Antibody substitutions against a Streptomycetaceae carrier domain

The binder covers a mostly helical surface of its target, a carrier domain-containing protein from Streptomycetaceae, where exposed hydrophobic side chains lie among acidic and basic ones. All structures and binding outcomes here come from computational prediction; none is measured.

Target sequence: MEEVLAQTAKELGIGVGEIAEDSVLKQLPGADSVRLLRVVAQIERVYDVEFEDEAIFDVGTPRQLTDLVLAQARAEA

Starting antibody Fv: VH: QVQLVQSGAEVKKPGASVKVSCKASGYNIKYYFLHWVRQAPGQGLEWMGYILPAFGDIKYNEKFKGKATMTSDTSASTAYMELSSLRSDDTAVYYCARDLSPTRGGMPYWGQGTTVTVSS VL: DIVMTQSPSTLSASVGDRVTITCKASQSVYDFLAWYQQKPGKAPKLLISDASTLQSGVPSRFSGSGSGTEFTLTISSLQPDDFATYFCQQDYGAVSTFGQGTKLEIK

Structure prediction before any mutation:
């Protein structure tokens, strides 16, 4: 969770204190399609995983992204 | 296999409009950035914008706002770019191109290009 | 907009030479940089993504390096098929930009 929040804050140019695990990603300051999908890319790099293309479009919160990371990391391990 | 096939060459007079199509196969266009890139004769590549249908997101290079209009028909697996009020300096080859993945840039898939010639 | 500046604009080289093309960004693009090869009358071909990731089917003599604001494309031993124009592209921002291109010519 902490890494997802940090990457989101870094990518959007906001403080990590402005993001909660249940924040609606598309509603965060600085959010747009490119930046949000880039958060996903950075998380893929950090955890050395590759998400299914369609699955990433179902992610709306940092909690959901964290859950996707954990599920994908277990499947690839 | 991913393939992008563009509409044929166009010759237009100044002031006309043209609509270039880019038909995709081998993937669902809803979930990928599709870019439009222009190349004037003897010149480099210019990024014109993208469309991402799943988010309803369209981004234009500021230079082409008011000139270019990008749309898609996901059920027909086709993207379109319309150029309005054509001028002679709109003469170029226009490419559509798709990113590697929704999250990773670089464009491995390109259409064959559509030559638009604007002459009086 | 992020300006991408390539150097040199034109490069003359011989088969077997080691060639380096540089791309400089006006601000950090991290590793969101791609390299393309284009031959006359053809669409660009993606060589390198993510600054250093070699694309499938691209010969191993091609390599990319760099991050942030400075990037290089290297051809370790130039082959006849490599004479073309090369472009870098940043896709870090919502507005993507290409470098102006480097034409690689036979000496």
């Amino acid at each position: 969770m902490e890494e997802v929040l940090a990457q989101t804050a870094k990518e959007l140019g906001i403080g990590v204190g402005e993001i909660a695990e249940d924040s609606v990603l598309k509603q965060l300051p600085g959010a747009d399609s490119v930046r949000l999908l880039r958060v996903v890319a950075q998380i893929e790099r950090v955890y050395d995983v590759e998400f299914e293309d369609e699955a990433i479009f179902d992610v709306g919160t940092p909690r959901q992204l964290t859950d996707l990371v954990l599920a994908q990391a277990r499947a690839e391990a | 296999q991913v393939q992008l096939v563009q509409s044929g060459a166009e010759v237009k007079k100044p002031g006309a409009s043209v609509k270039v199509s880019c038909k995709a196969s081998g993937y669902n266009i809803k979930y990928y950035f599709l870019h439009w890139v222009r190349q004037a004769p003897g010149q480099g590549l210019e990024w014109m914008g993208y469309i991402l249908p799943a988010f309803g997101d369209i981004k234009y290079n500021e230079k082409f706002k008011g000139k270019a209009t990008m749309t898609s028909d996901t059920s027909a697996s086709t993207a379109y770019m319309e150029l309005s009020s054509l001028r002679s300096d709109d003469t170029a080859v226009y490419y559509c191109a798709r990113d590697l993945s929704p999250t990773r840039g670089g464009m491995p898939y390109w259409g064959q290009g559509t030559t638009v010639t604007v002459s009086s | 907009d992020i300006v991408m500046t390539q150097s040199p604009s034109t490069l003359s080289a011989s088969v077997g030479d080691r060639v380096t093309i540089t791309c400089k960004a006006s601000q950090s693009v991290y590793d969101f940089l791609a390299w393309y090869q284009q031959k006359p009358g053809k669409a660009p071909k993606l060589l390198i993504s993510d600054a250093s990731t070699l694309q499938s089917g691209v010969p191993s003599r091609f390599s990319g390096s760099g991050s942030g604001t400075e990037f290089t494309l290297t051809i370790s031993s130039l082959q006849p098929d490599d004479f073309a124009t090369y472009f870098c592209q940043q896709d870090y921002g919502a507005v993507s930009t290409f470098g102006q291109g480097t034409k690689l010519e036979i000496k």

HC and LC mark the binder's heavy and light chains, and residues without a prefix belong to the target. Numbering runs sequentially along each chain. Each design is made from and compared with the working design, the best so far.

1. Does the HC Y32→H / LC D31→V variant bind less or more tightly than the starting antibody? Prediction: More tightly. In CDR-H1, histidine keeps the tyrosine's hydrogen bond to D53 without packing against that residue. In CDR-L1, valine gives up a salt bridge to R45. These lost contacts do not explain the gain, and neither substitution can be credited alone. Both enter the working design.

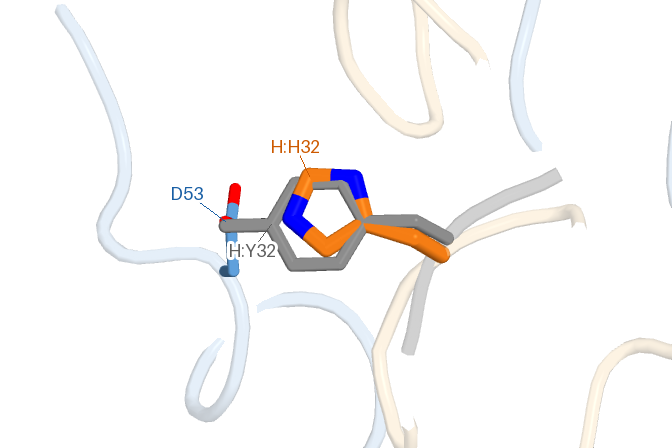
HC Y32→H beside D53, with the old side chain gray, the new one orange and target residues blue. The close-ups each come from a single predicted structure, whose polar contacts are dashed; the description keeps to bonds found in a majority of the models.

2. Is binding better after HC Y31→D / LC G93→R, or not? Prediction: No, it is worse. The CDR-H1 tyrosine lies against D53, E54 and F57, whereas aspartate packs only against F57 and brings negative charge near E54. In CDR-L3, arginine replaces a glycine that grazes V34 and puts positive charge near R35. Repulsion at either site could account for the decline. Neither substitution is kept.

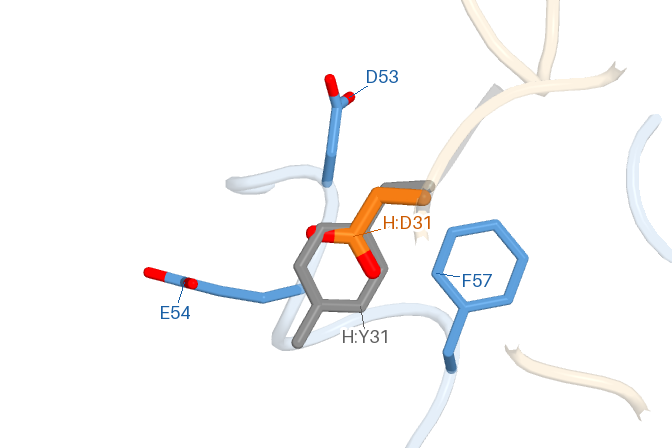
HC Y31→D with D53, E54 and F57.

3. Does HC Y50→T / LC Y92→D bring about stronger binding? Prediction: No, binding weakens. Threonine in CDR-H2 loses the tyrosine's light touch on S33 and V34. In CDR-L3, LC Y92 rests against R38 and makes a backbone hydrogen bond to it, and aspartate trades both for a salt bridge. Although new contacts form elsewhere, the heavy chain loses packing at K26, V34 and L37, which may outweigh them. The working design stands.

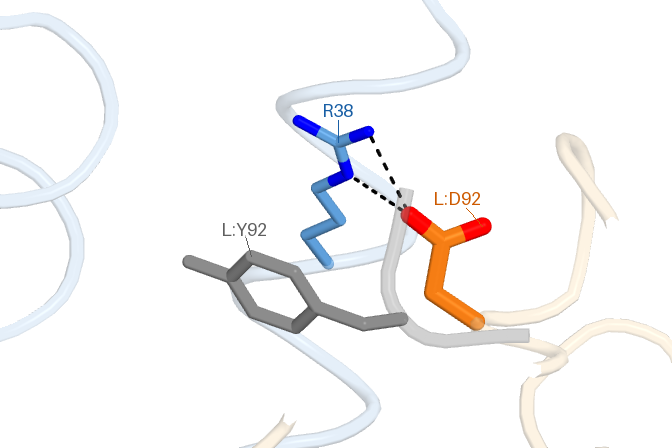
LC Y92→D beside R38, with the old binder overlaid on the new pose.

4. Does HC L52→D / HC R104→K make the antibody a weaker binder? Prediction: Yes, far weaker. In the working design, HC L52 of CDR-H2 sits against F57, while HC R104 of CDR-H3 has no steady partner. The variant cannot be placed reliably on the target, so its contacts are unknown. A charge beside the hydrophobic F57 ring is a plausible cause, though the lysine may contribute. Both are dropped.

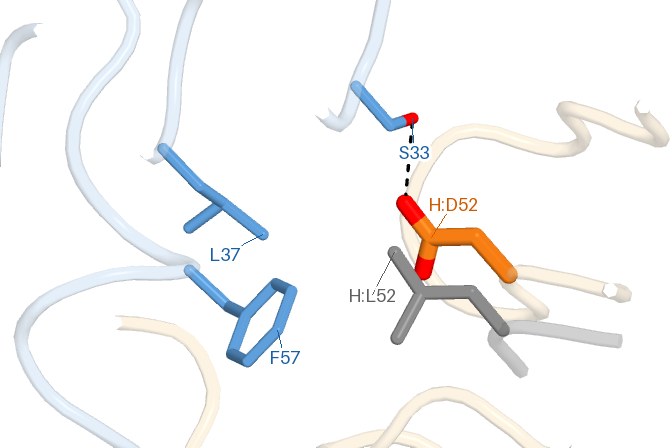
HC L52→D with S33, L37 and F57.

5. True or false: does HC Y31→L weaken binding? Prediction: True, it becomes weaker. Leucine meets D53, E54 and F57 just as tyrosine does, so the contacts alone do not explain the difference. A broad ring with a polar hydroxyl may suit this partly acidic, partly aromatic patch better than a branched hydrocarbon. Tyrosine stays.

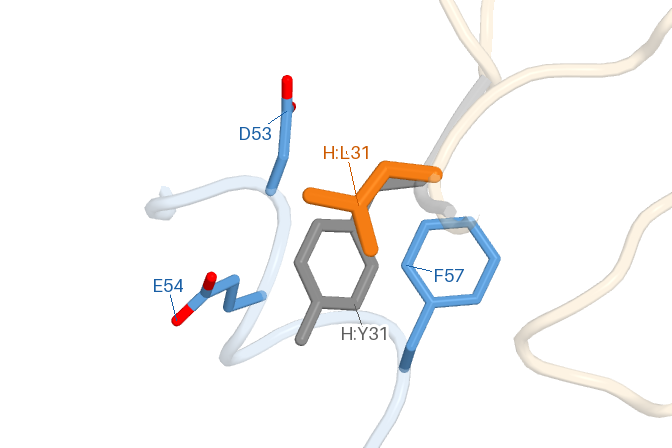
HC Y31→L with D53, E54 and F57.

6. What is the effect of HC F55→W on binding? Prediction: Positive. This CDR-H2 phenylalanine touches K26, S33, L37 and F57. Tryptophan keeps those partners, reaches L36 and forms a hydrogen bond to the backbone of F57. Its larger ring system carries an NH donor that phenylalanine lacks, so wider packing and the added bond probably explain the gain. The substitution is carried forward.

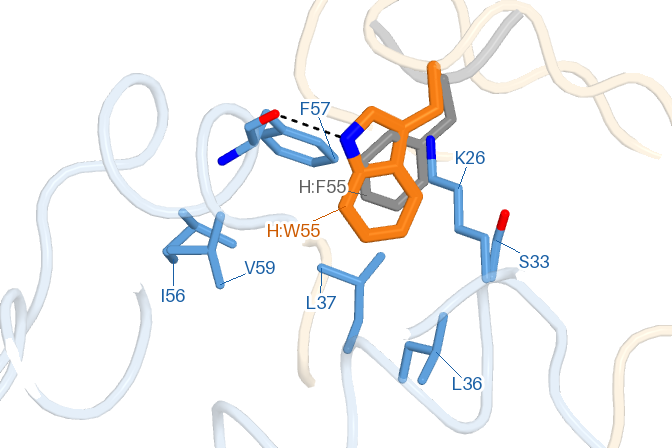
HC F55→W among K26, S33, L36, L37, I56, F57 and V59.

7. Does the LC D91→Y / LC G93→S variant hold the target less or more tightly? Prediction: More tightly. In CDR-L3, tyrosine exchanges a backbone hydrogen bond to R38 for glancing contact with V34 and R38. Serine loses the glycine's faint contacts with D32, V34, R35 and R38. Nearby, LC Y92 settles against R38 and LC A94 moves from D32 to V34, so the benefit may come from how the whole loop sits. The pair joins the working design, their separate contributions unknown.

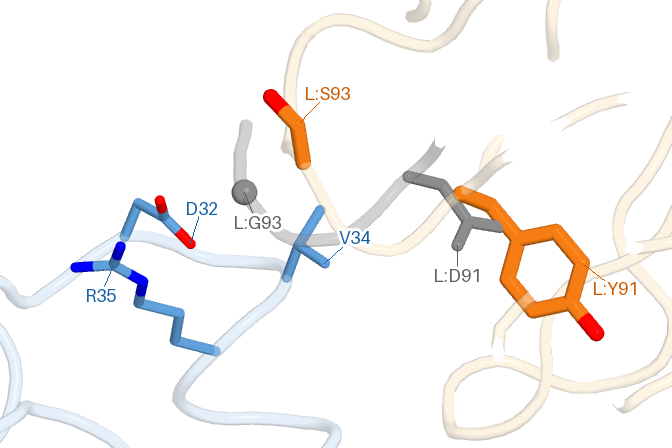
LC D91→Y / LC G93→S with D32, V34 and R35.

8. Is binding better after LC F32→Y, or not? Prediction: Not better; about the same. Either ring at this CDR-L1 position lies against R38, as aromatic faces often do with arginine. The added hydroxyl gains no hydrogen bond to the target, which may be why it matters little. Phenylalanine is retained.

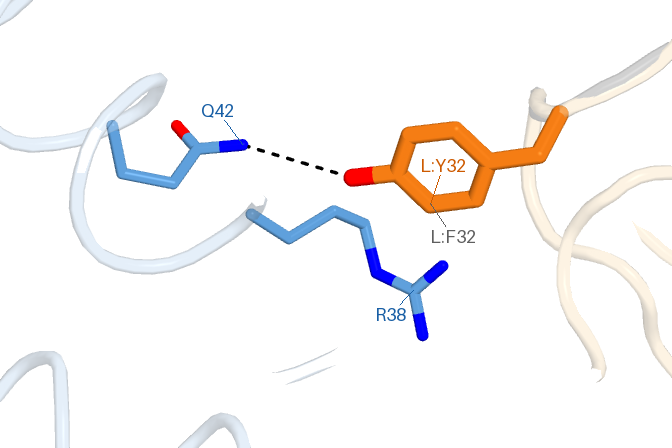
LC F32→Y with R38 and Q42.

9. Does HC F33→M / LC F32→Y produce stronger binding? Prediction: No, it roughly matches the working design. Methionine in CDR-H1 keeps the phenylalanine's contacts with S33 and V34 but loses L37, while the light-chain ring again meets R38. A flexible hydrophobic side chain seems an adequate stand-in for HC F33, at least in this pairing. Neither substitution is adopted.

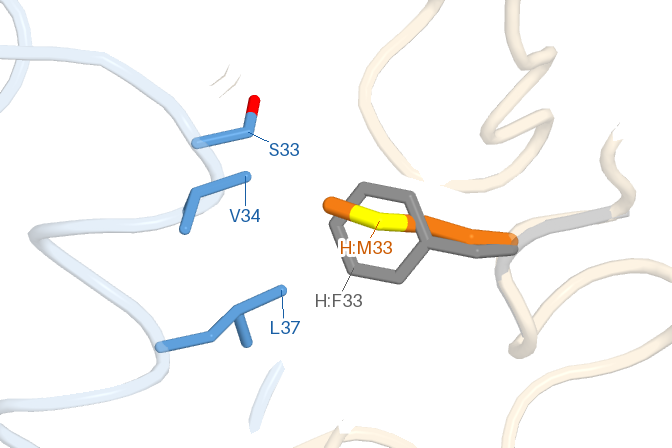
HC F33→M with S33, V34 and L37.

10. Does HC D57→L make this a weaker binder? Prediction: Yes, much weaker. The CDR-H2 aspartate hydrogen-bonds to S33, whereas leucine can only rest against it. HC W55 also loses its L36 contact and its bond to the F57 backbone, and HC F33 loses V34. A new salt bridge from LC D50 to R45 apparently cannot compensate. Aspartate stays, and its hydrogen bond may help position the neighboring rings.

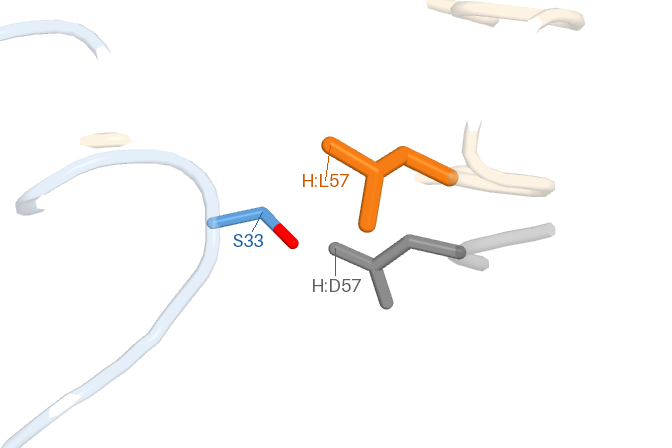
HC D57→L beside S33.

11. True or false: does HC L52→W / LC F32→V weaken binding? Prediction: True, by a wide margin. Beforehand, leucine contacts F57 and phenylalanine contacts R38. Afterward, the modelled complex is too uncertain to interpret. Tryptophan may crowd the space beside F57, and valine may be too short to cover R38, but the effects cannot be separated. Both are discarded.

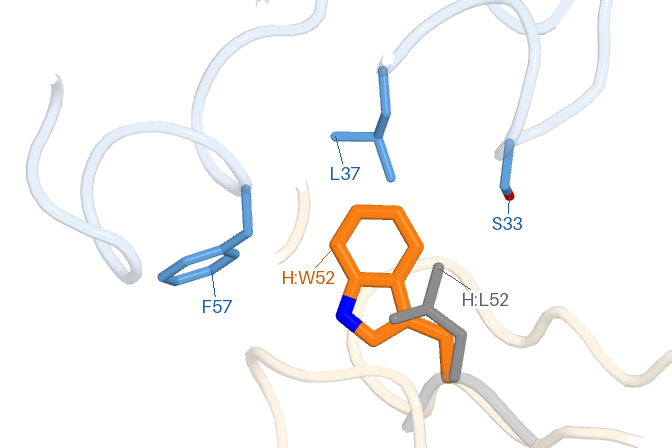
HC L52→W with S33, L37 and F57.

12. In brief, how does HC Y31→R / HC H32→A affect binding? Prediction: Very negatively. Arginine preserves the packing against D53, E54 and F57 and adds a salt bridge to E54, but alanine loses the histidine's hydrogen bond to D53. Losing that bond, the tyrosine ring or both seems to cost more than the charge pairing returns. The working design is unchanged.

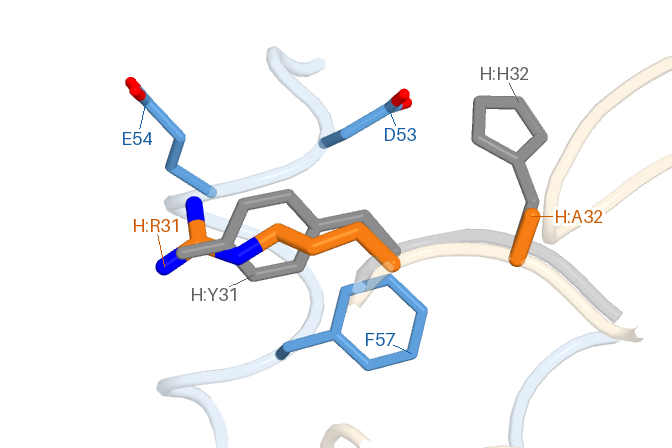
HC Y31→R / HC H32→A with D53, E54 and F57.

13. Does the HC Y50→T / LC F32→R variant bind less or more tightly? Prediction: Far less tightly. Threonine again gives up slight contact with S33 and V34. Arginine still lies against R38, but replaces a neutral ring with a like charge. Elsewhere, LC D50 pairs with R45, while HC Y31 loses D53 and HC W55 loses its bond to the F57 backbone. Together the substitutions may shift how the antibody sits, and neither is kept.

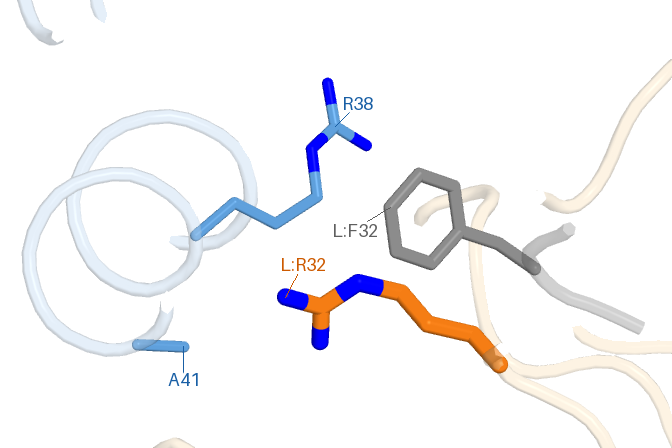
LC F32→R with R38 and A41.

14. Is binding better after HC T103→W / LC Y92→Q, or not? Prediction: No, it is much worse. The CDR-H3 threonine touches L37, V40 and A41 and hydrogen-bonds to E44. Tryptophan retains these interactions and extends to F51, D53 and I56. Glutamine keeps the backbone hydrogen bond to R38 but loses the tyrosine's packing there. More contacts need not mean a better fit: the bulky tryptophan, the missing tyrosine ring or both may be responsible. The pair is set aside.

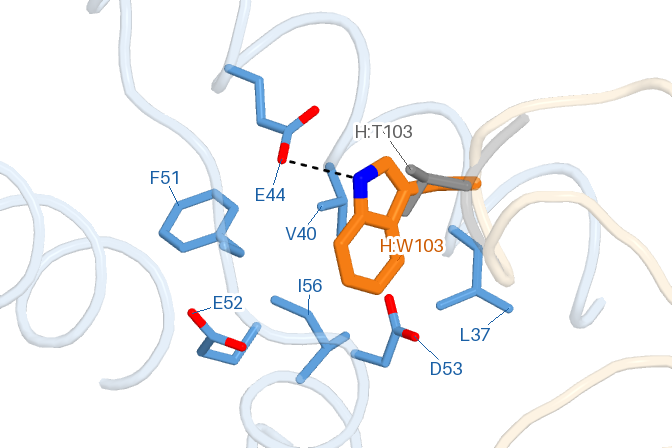
HC T103→W among L37, V40, E44, F51, E52, D53 and I56.

15. Does LC F32→R / LC A94→G bring about stronger binding? Prediction: No, binding weakens. Arginine takes over the phenylalanine's contact with R38, bringing positive charges close together. Glycine removes the CDR-L3 methyl group that rests on V34, leaving only a faint touch. Repulsion and lost packing are both plausible causes. Neither substitution is carried forward.

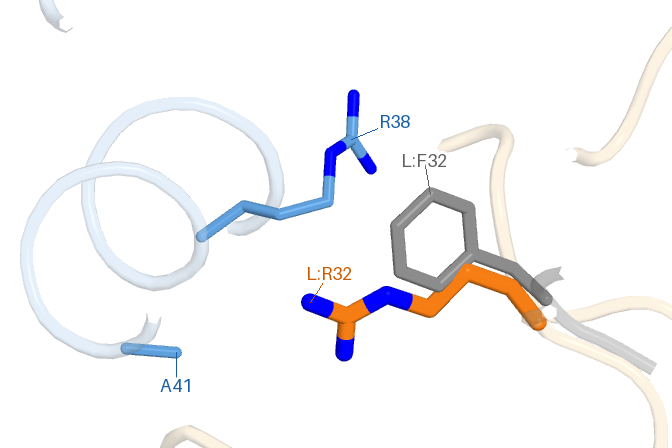
LC F32→R beside R38 and A41.

The best overall is design 7, which is predicted to bind far better than the start and has a confidently modelled interface. It carries HC Y32→H / HC F55→W / LC D31→V / LC D91→Y / LC G93→S.

Final sequence: VH: QVQLVQSGAEVKKPGASVKVSCKASGYNIKYHFLHWVRQAPGQGLEWMGYILPAWGDIKYNEKFKGKATMTSDTSASTAYMELSSLRSDDTAVYYCARDLSPTRGGMPYWGQGTTVTVSS VL: DIVMTQSPSTLSASVGDRVTITCKASQSVYVFLAWYQQKPGKAPKLLISDASTLQSGVPSRFSGSGSGTEFTLTISSLQPDDFATYFCQQYYSAVSTFGQGTKLEIK

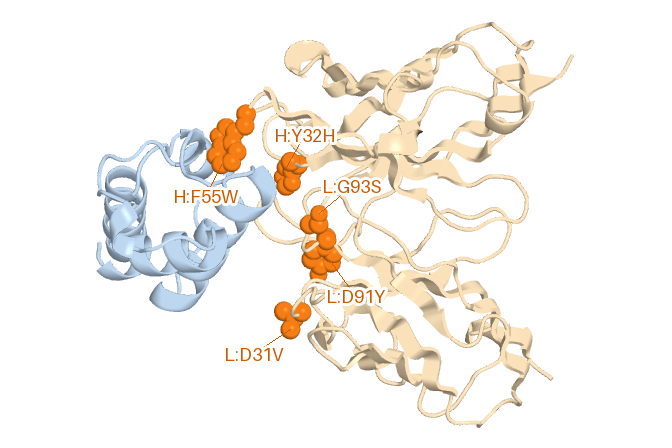
The final complex, with the target pale blue, the binder pale orange and side chains that differ from the start as orange spheres.

What does this target want from a binder? The predictions favor hydrophobic cover over L37 and F57, supported by hydrogen bonds. Single substitutions give the clearest preferences: HC W55 for its broad ring and donor to the F57 backbone, HC D57 as a polar partner for S33, and HC Y31 as a ring across D53, E54 and F57.

The favored interface also places HC L52, HC A54 and HC P102 around F57, a hydrogen-bonding HC H32 at D53, and a compact, polar HC T103 between L37 and E44. HC F33 covers S33, V34 and L37, with methionine apparently tolerated. Aromatic LC F32 and LC Y92 meet R38, and tyrosine serves about equally in place of that phenylalanine. LC A94 offers V34 a small hydrophobic contact, and the LC Y91 and LC S93 pair may help seat its loop.

The predictions argue against leucine in place of HC D57 or HC Y31. With less certainty, because the substitutions come in pairs, they also discourage like charges near E54, R35 or R38, charge or bulk replacing HC L52, bulk replacing HC T103, and removal of the rings of HC H32, HC Y50, LC F32 or LC Y92. An added salt bridge or a larger footprint is not by itself a reason to expect tighter binding.